# Designing a minibinder against IscA

The target is the Fe-S cluster assembly iron-binding protein IscA from Nocardioides.

Target sequence: MLTLTENARDILRKVPHQPELGPGAGLRISRSQAGDGVFLTSLTHAPRRGDEVLDDDGARVFLGPLAAERYDGGRLDARTDPQGRIEFVVRRAS

Starting minibinder: MKEEEIRRLREEFFRLAREFRENPERRVEIARKMAEAIVKRMKLAGSSPEEYALQRLILSSIGSSEVGKDPKLREEIGEALRKAFEKYEQ

This is the structural model for those sequences.
Amino acid sequence: MLTLTENARDILRKVPHQPELGPGAGLRISRSQAGDGVFLTSLTHAPRRGDEVLDDDGARVFLGPLAAERYDGGRLDARTDPQGRIEFVVRRAS
Amino acid sequence: MKEEEIRRLREEFFRLAREFRENPERRVEIARKMAEAIVKRMKLAGSSPEEYALQRLILSSIGSSEVGKDPKLREEIGEALRKAFEKYEQ
């Protein structure tokens, strides 16, 4: 099961309260369809059909099937870079 | 009043978001205006850098869903957003 750091949880709990997104919104993690092996993160209004839905006290994460398998046992963190951008990183257990 | 201006800027953002979806030829221009509306609202509200970063992420997510696989358009929109949000740090 994917778990969230305190930073990730704090940021993602704000998302459903944003008027631009709505109360069902969360972070979607999915495999890029470009065949490059890359996983994408994006804020979305709702999960897609077939997503695994995690709800950690109002912080919602939607995992596409490949992401759910790939990041099982991982830990989702959120960081703000020096340019003021939020980046999401999944770390695996050592 | 700040509260009325904030409300007006939110309304402007939603109107621009509709125009963004409906006007593919103007997406860079409209994205810049959307970012400027967010920045003005955040400055008036005294928003934290974390809230500013969240709004930037929201706008980037909206832009990605609409532009598809056009790498030149993505780069141009990204540059316009970056410039607009840099002004917030003044």
């Amino acid at each position: 099961m994917l778990t969230l750091t305190e930073n990730a949880r704090d940021i993602l709990r704000k998302v459903p309260h944003q008027p631009e997104l709505g109360p069902g919104a969360g972070l979607r993690i999915s495999r890029s369809q470009a065949g490059d092996g890359v996983f994408l993160t994006s804020l979305t209004h709702a999960p897609r059909r077939g997503d695994e839905v995690l709800d950690d006290d109002g912080a919602r994460v939607f995992l596409g099937p490949l992401a759910a398998e790939r990041y099982d046992g991982g830990r989702l963190d959120a960081r703000t870079d020096p340019q003021g951008r939020i980046e999401f990183v999944v770390r695996r257990a050592s | 009043m700040k509260e009325e201006e904030i409300r007006r800027l939110r309304e402007e953002f939603f109107r621009l978001a509709r125009e963004f979806r409906e006007n593919p030829e103007r997406r860079v221009e409209i994205a810049r205006k959307m970012a400027e509306a967010i920045v003005k609202r955040m400055k008036l509200a005294g928003s934290s850098p974390e809230e500013y970063a969240l709004q930037r992420l929201i706008l980037s997510s909206i832009g990605s869903s609409e532009v598809g696989k056009d790498p030149k358009l993505r780069e141009e929109i990204g540059e316009a957003l970056r410039k607009a949000f840099e002004k917030y740090e003044q």

Every structure and outcome here is a computed prediction, and none has been tested at the bench.

## Around target E20 and L43

The first design makes the binder edits R41Y and E89G, and ranks lower than its parent, the best design so far (here, the starting sequence). R41, on helix 2, forms a salt bridge with target E20, while E89, on helix 4, only grazes target Q83. The variant has no reliable binding pose. Tyrosine cannot replace arginine's charge, a plausible cause, though glycine may also loosen helix 4.

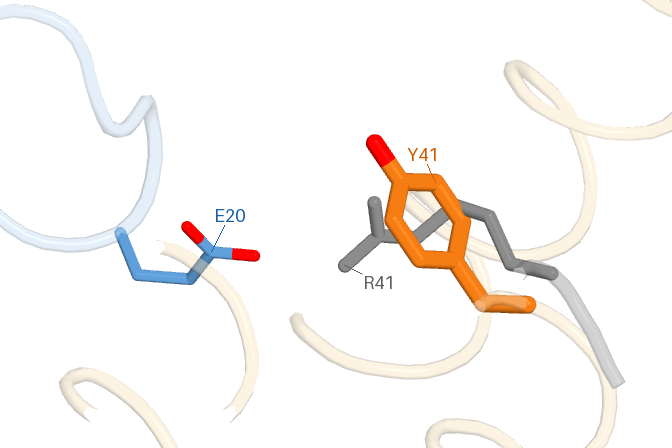
R41Y laid onto the parent's pose near target E20, with the old side chain gray, the new one orange and target residues blue. In every panel, a dashed line is a polar contact in that particular model; a bond that most other predictions lack is treated as absent in the text.

Next come E51D and S61N on helix 3, and the modelled interaction gets weaker. In the parent, E51 has no steady partner, while S61 rests against target L43 and hydrogen-bonds to its backbone. Both edits keep a similar polar character, yet the variant finds no dependable pose. The contacts do not say why.

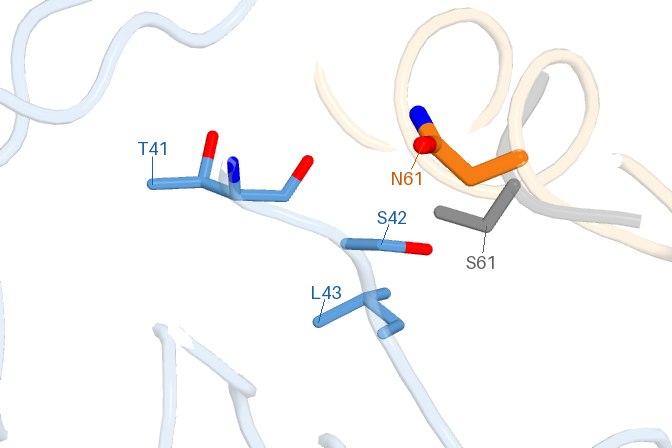
S61N laid onto the parent's pose, with target T41, S42 and L43.

Combining F14G with L57Q is predicted to be harmful. F14, on helix 1, lies against target P19 and E20, and L57, on helix 3, sits in a hydrophobic patch formed by target L43, I86 and F88. One edit deletes an aromatic ring and the other offers that patch a polar amide. Either could explain why the placement becomes uncertain.

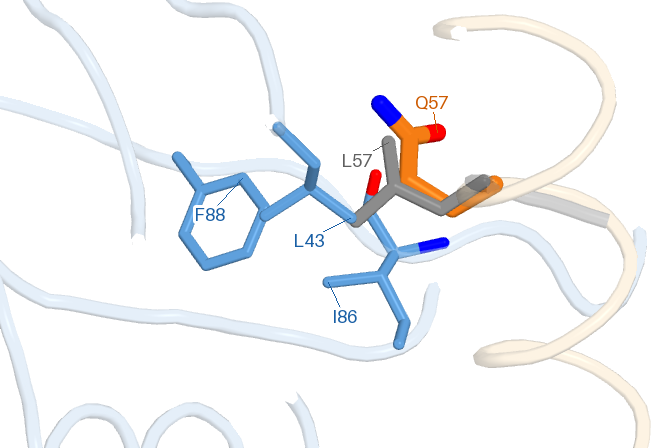
L57Q with target L43, I86 and F88.

## The side facing target K14 and R85

With F13Y, E50L and R56K, the design ranks higher. Y13 packs against target E20 just as phenylalanine does. On helix 3, E50 only brushes target K14, whereas L50 leans on both K14 and I11. K56 keeps arginine's hydrogen bond to the backbone of target Q83 but no longer presses a positive charge against target R85. No edit can be credited alone, and all three pass into the new parent.

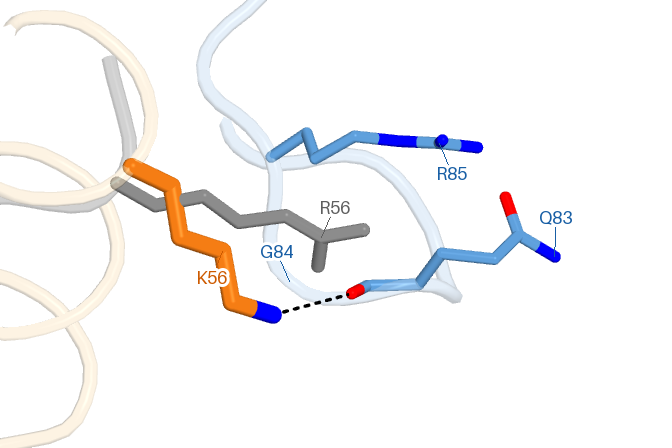
R56K with target Q83, G84 and R85.

A design carrying A53L, L54Y and R82D is predicted to bind much more weakly. In the parent, A53 touches target I86, L54 lies along target K14 and Q18, and R82 on helix 4 sits near the like-charged target R85. Aspartate should relieve that repulsion, but no convincing pose emerges. The two larger side chains may crowd helix 3 off the surface.

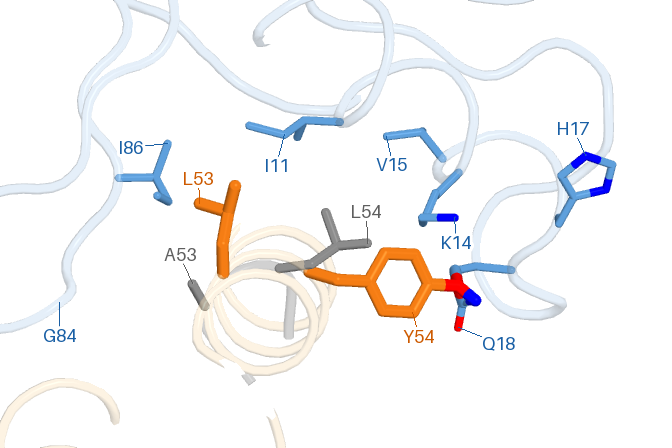
L54Y and A53L with target I11, K14, V15, H17, Q18, G84 and I86.

The single edit M1S is predicted to be helpful, and is carried forward. Neither residue makes steady contact from the binder's N-terminus, and the only interface change is that L50 loses touch with target I11. The contacts do not explain this gain.

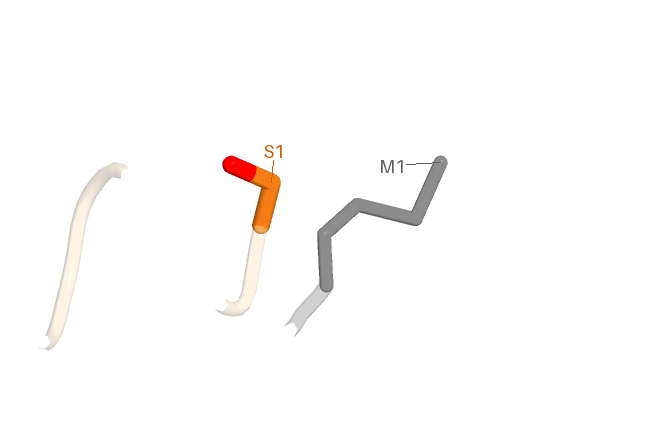
M1S, with no target residue close enough to draw.

L50E and S65D follow, and the modelled interaction gets stronger. Back as glutamate, position 50 trades its packing against target K14 for a salt bridge with it. Farther along helix 3, S65 has no regular partner, while D65 just reaches target R48. Both acids face positive residues, so charge pairing is a reasonable reading. The parent now includes both.

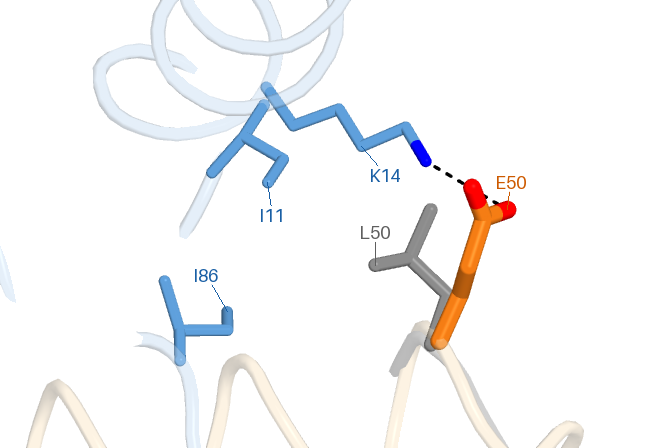
L50E with target I11, K14 and I86.

## The length of helix 3

The design with I58N alone ranks lower. I58 packs against target Q18, E20 and L21, but asparagine keeps only L21. Binder R10 and R41 gain contact with target P19, and I38 with E20. Meanwhile binder F14, L54 and L57 lose target P19, Q18 and I86, respectively. A polar amide seems a poor filler for this space, and the interface shifts around it.

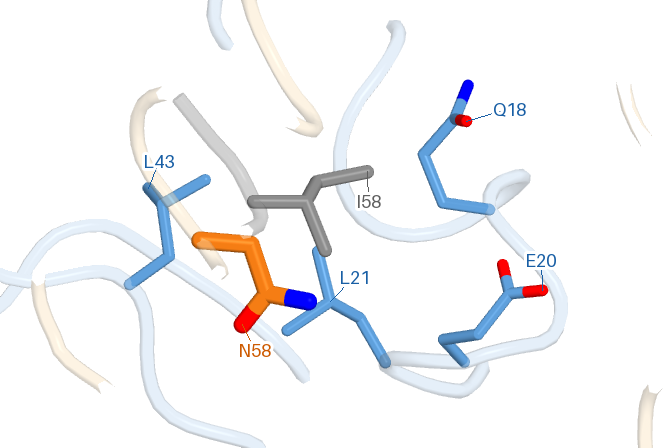
I58N with target Q18, E20, L21 and L43.

Putting E51D, K56R and S61N together makes the modelled interaction far weaker. The parent's E51 has no steady contact, K56 bonds to the backbone of target Q83, and S61 touches target S42 and L43 while bonding to the L43 backbone. The variant cannot be placed reliably, so its contacts single out no cause.

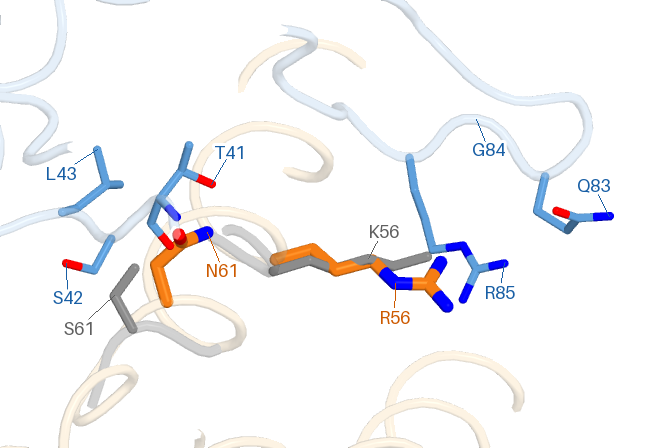
S61N and K56R with target T41, S42, L43, Q83, G84 and R85.

E51D and S61N, this time with K56 left alone, rank far lower than the parent. Again there is no trustworthy pose to compare with serine's hold on target S42 and L43. The pair is therefore enough to produce a large drop in this background, without K56R.

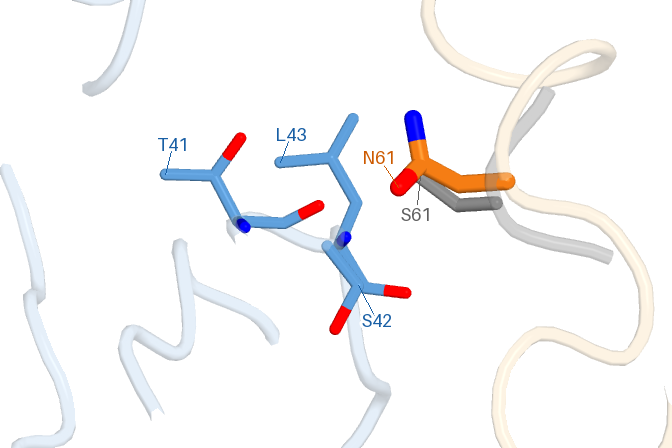
S61N with target T41, S42 and L43.

The pairing of L54W and K56L is predicted to be very harmful. The parent's L54 fits against target K14 and Q18, and K56 bonds to the backbone of target Q83. Tryptophan is much bulkier, leucine has no side-chain hydrogen-bond donor, and the variant has no clear pose. Both aromatic edits at 54 accompany large drops, hinting at limited room, though neither is tested alone.

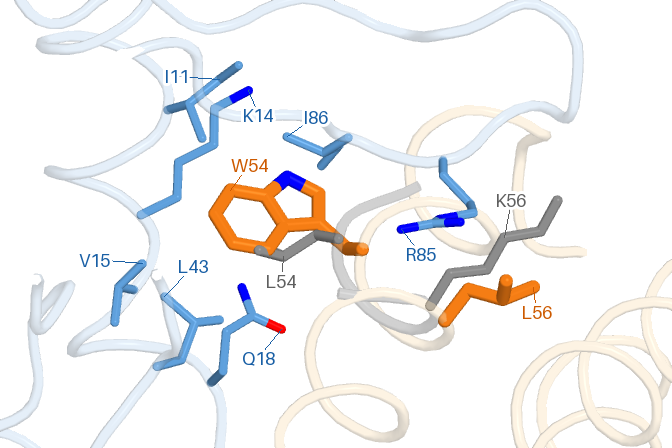
L54W and K56L with target I11, K14, V15, Q18, L43, R85 and I86.

Now E51D and S61N are joined by G63L, and the design is predicted to bind more tightly. D51 forms a salt bridge with target K14 that E51 lacks. N61 keeps the target S42 contact and the L43 backbone bond, though it packs less against L43. Binder R10, L54 and I62 gain target P19, I86 and E20, respectively. Lost are the hydrogen bonds from Q55 to target E20 and from K56 to target Q83, along with I58's packing against E20.

Position 63 has no steady target contact before or after. Yet the other two edits fare far worse on the same parent without it, so G63L makes the difference. Leucine favors helices much more than glycine does, and may steady helix 3 so that its neighbors can engage. All three edits are kept.

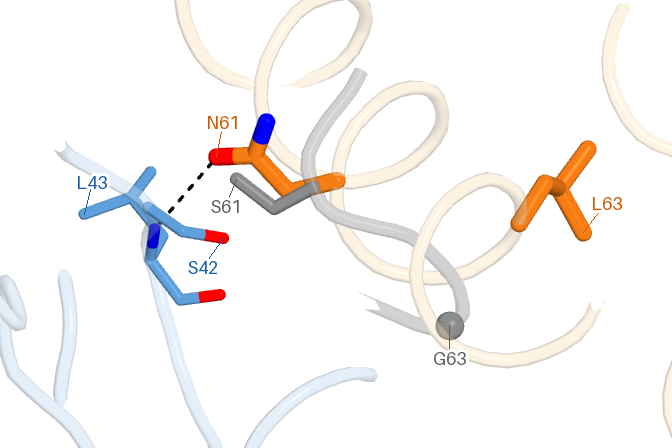
S61N and G63L with target S42 and L43.

## The target's Q18 loop and L43 strand

A design with Y13R, K56Q and I58V ranks much lower. Y13's packing against target E20 gives way to a salt bridge from R13, but binder R41 loses its own bridge to E20. Q56 skims target R85 as lysine does, and V58 retains target Q18 and L21 while adding E20. Elsewhere, binder R10 leaves target P19, F14 leaves E20, and R82 approaches the like-charged target R85. The new arginine may simply displace an existing partner of E20, though the three edits cannot be separated.

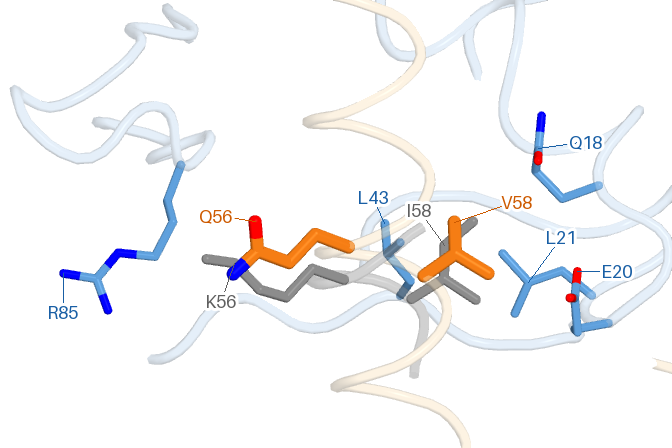
I58V and K56Q with target Q18, E20, L21, L43 and R85.

With N61G alone, predicted binding becomes far weaker. N61 rests on target S42 and bonds to the L43 backbone, whereas glycine hardly reaches either residue. Binder L57 also loses target L43 and F88. The side chain at 61 appears to anchor the helix and keep L57 seated, and glycine may make the helix more flexible too.

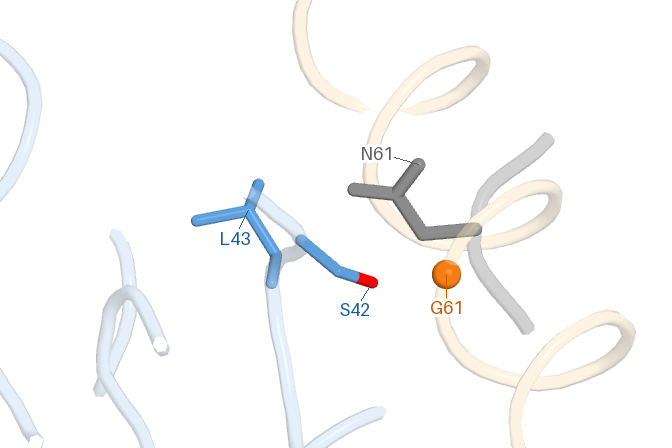
N61G with target S42 and L43.

Reverting with D51E and N61S, while L63 stays, is predicted to be harmful. E51 gives up the salt bridge to target K14 and only grazes target Q18. S61 keeps the bond to the target L43 backbone, packing against L43 instead of S42, and binder I58 regains target E20. The lost bridge is a likely contributor. The comparison also shows that D51 and N61, as a pair, help once L63 is present.

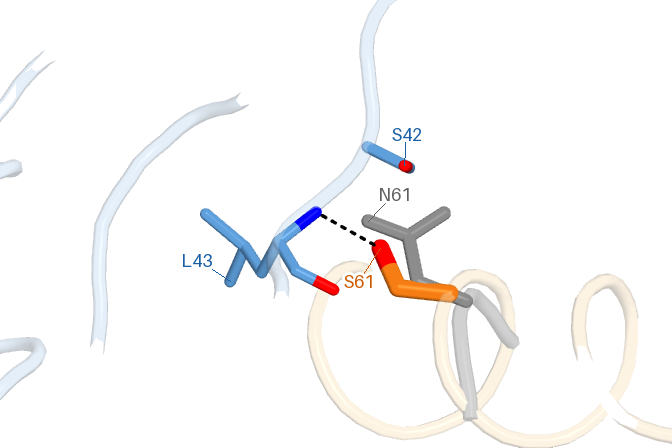
N61S with target S42 and L43.

With Q55A and K56R, the design ranks higher. Alanine gives up Q55's hydrogen bond to target Q18, and R56 brings its positive charge near target R85, which lysine only skims. Neither looks favorable locally. However, binder I38 gains target E20, R41 gains P19 and L54 gains V15, while F14 leaves P19 and E20. This repacking may account for the gain, and both edits stay.

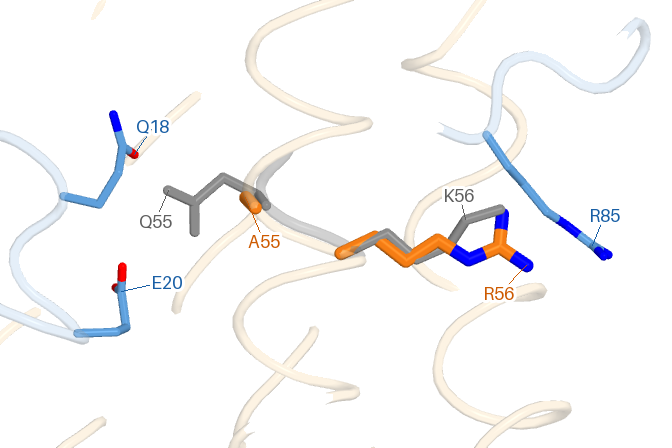
K56R and Q55A with target Q18, E20 and R85.

## The whole interface

That last design is the best overall. It ranks far higher than the starting sequence and has a confidently predicted interface.

Final minibinder: SKEEEIRRLREEYFRLAREFRENPERRVEIARKMAEAIVKRMKLAGSSPEDYALARLILSNILSDEVGKDPKLREEIGEALRKAFEKYEQ

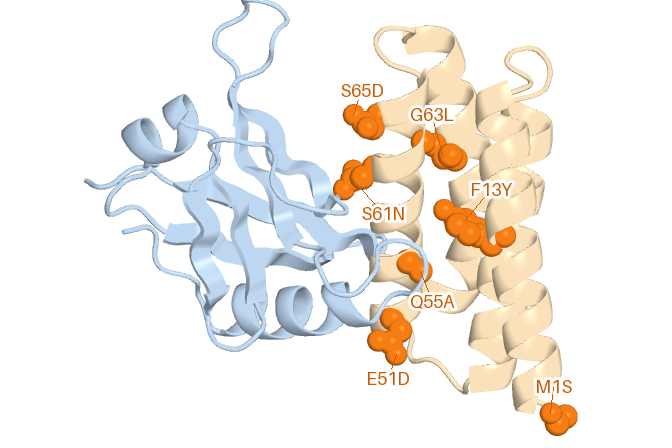
The final complex, with the target pale blue, the binder pale orange and side chains that differ from the start as orange spheres.

The predictions favor a binder whose helix 3 lays nonpolar side chains along IscA: small A53 against target I86, L54 against K14 and V15, L57 in the L43, I86 and F88 patch, and I58 and I62 beside L21. Position 61 needs a compact polar side chain that can hydrogen-bond to the target L43 backbone. Asparagine at 61 with aspartate at 51 is favored only alongside leucine at 63, which itself makes no steady contact.

Around this core, the predictions favor acids at binder 50 and 51 for target K14, and arginine at 41 for target E20, with binder R10, Y13 and I38 packing around the target's P19 and E20. Binder position 56 shows no consistent preference between lysine and arginine, and the hydrogen bond from Q55 appears dispensable.

The clearest things to avoid are glycine at 61 and asparagine at 58, each predicted to weaken binding on its own. Larger side chains at 53 and 54, a polar residue at 57, removing the charge at 41 and adding a rival arginine at 13 also look unfavorable, though that evidence comes only from combined edits.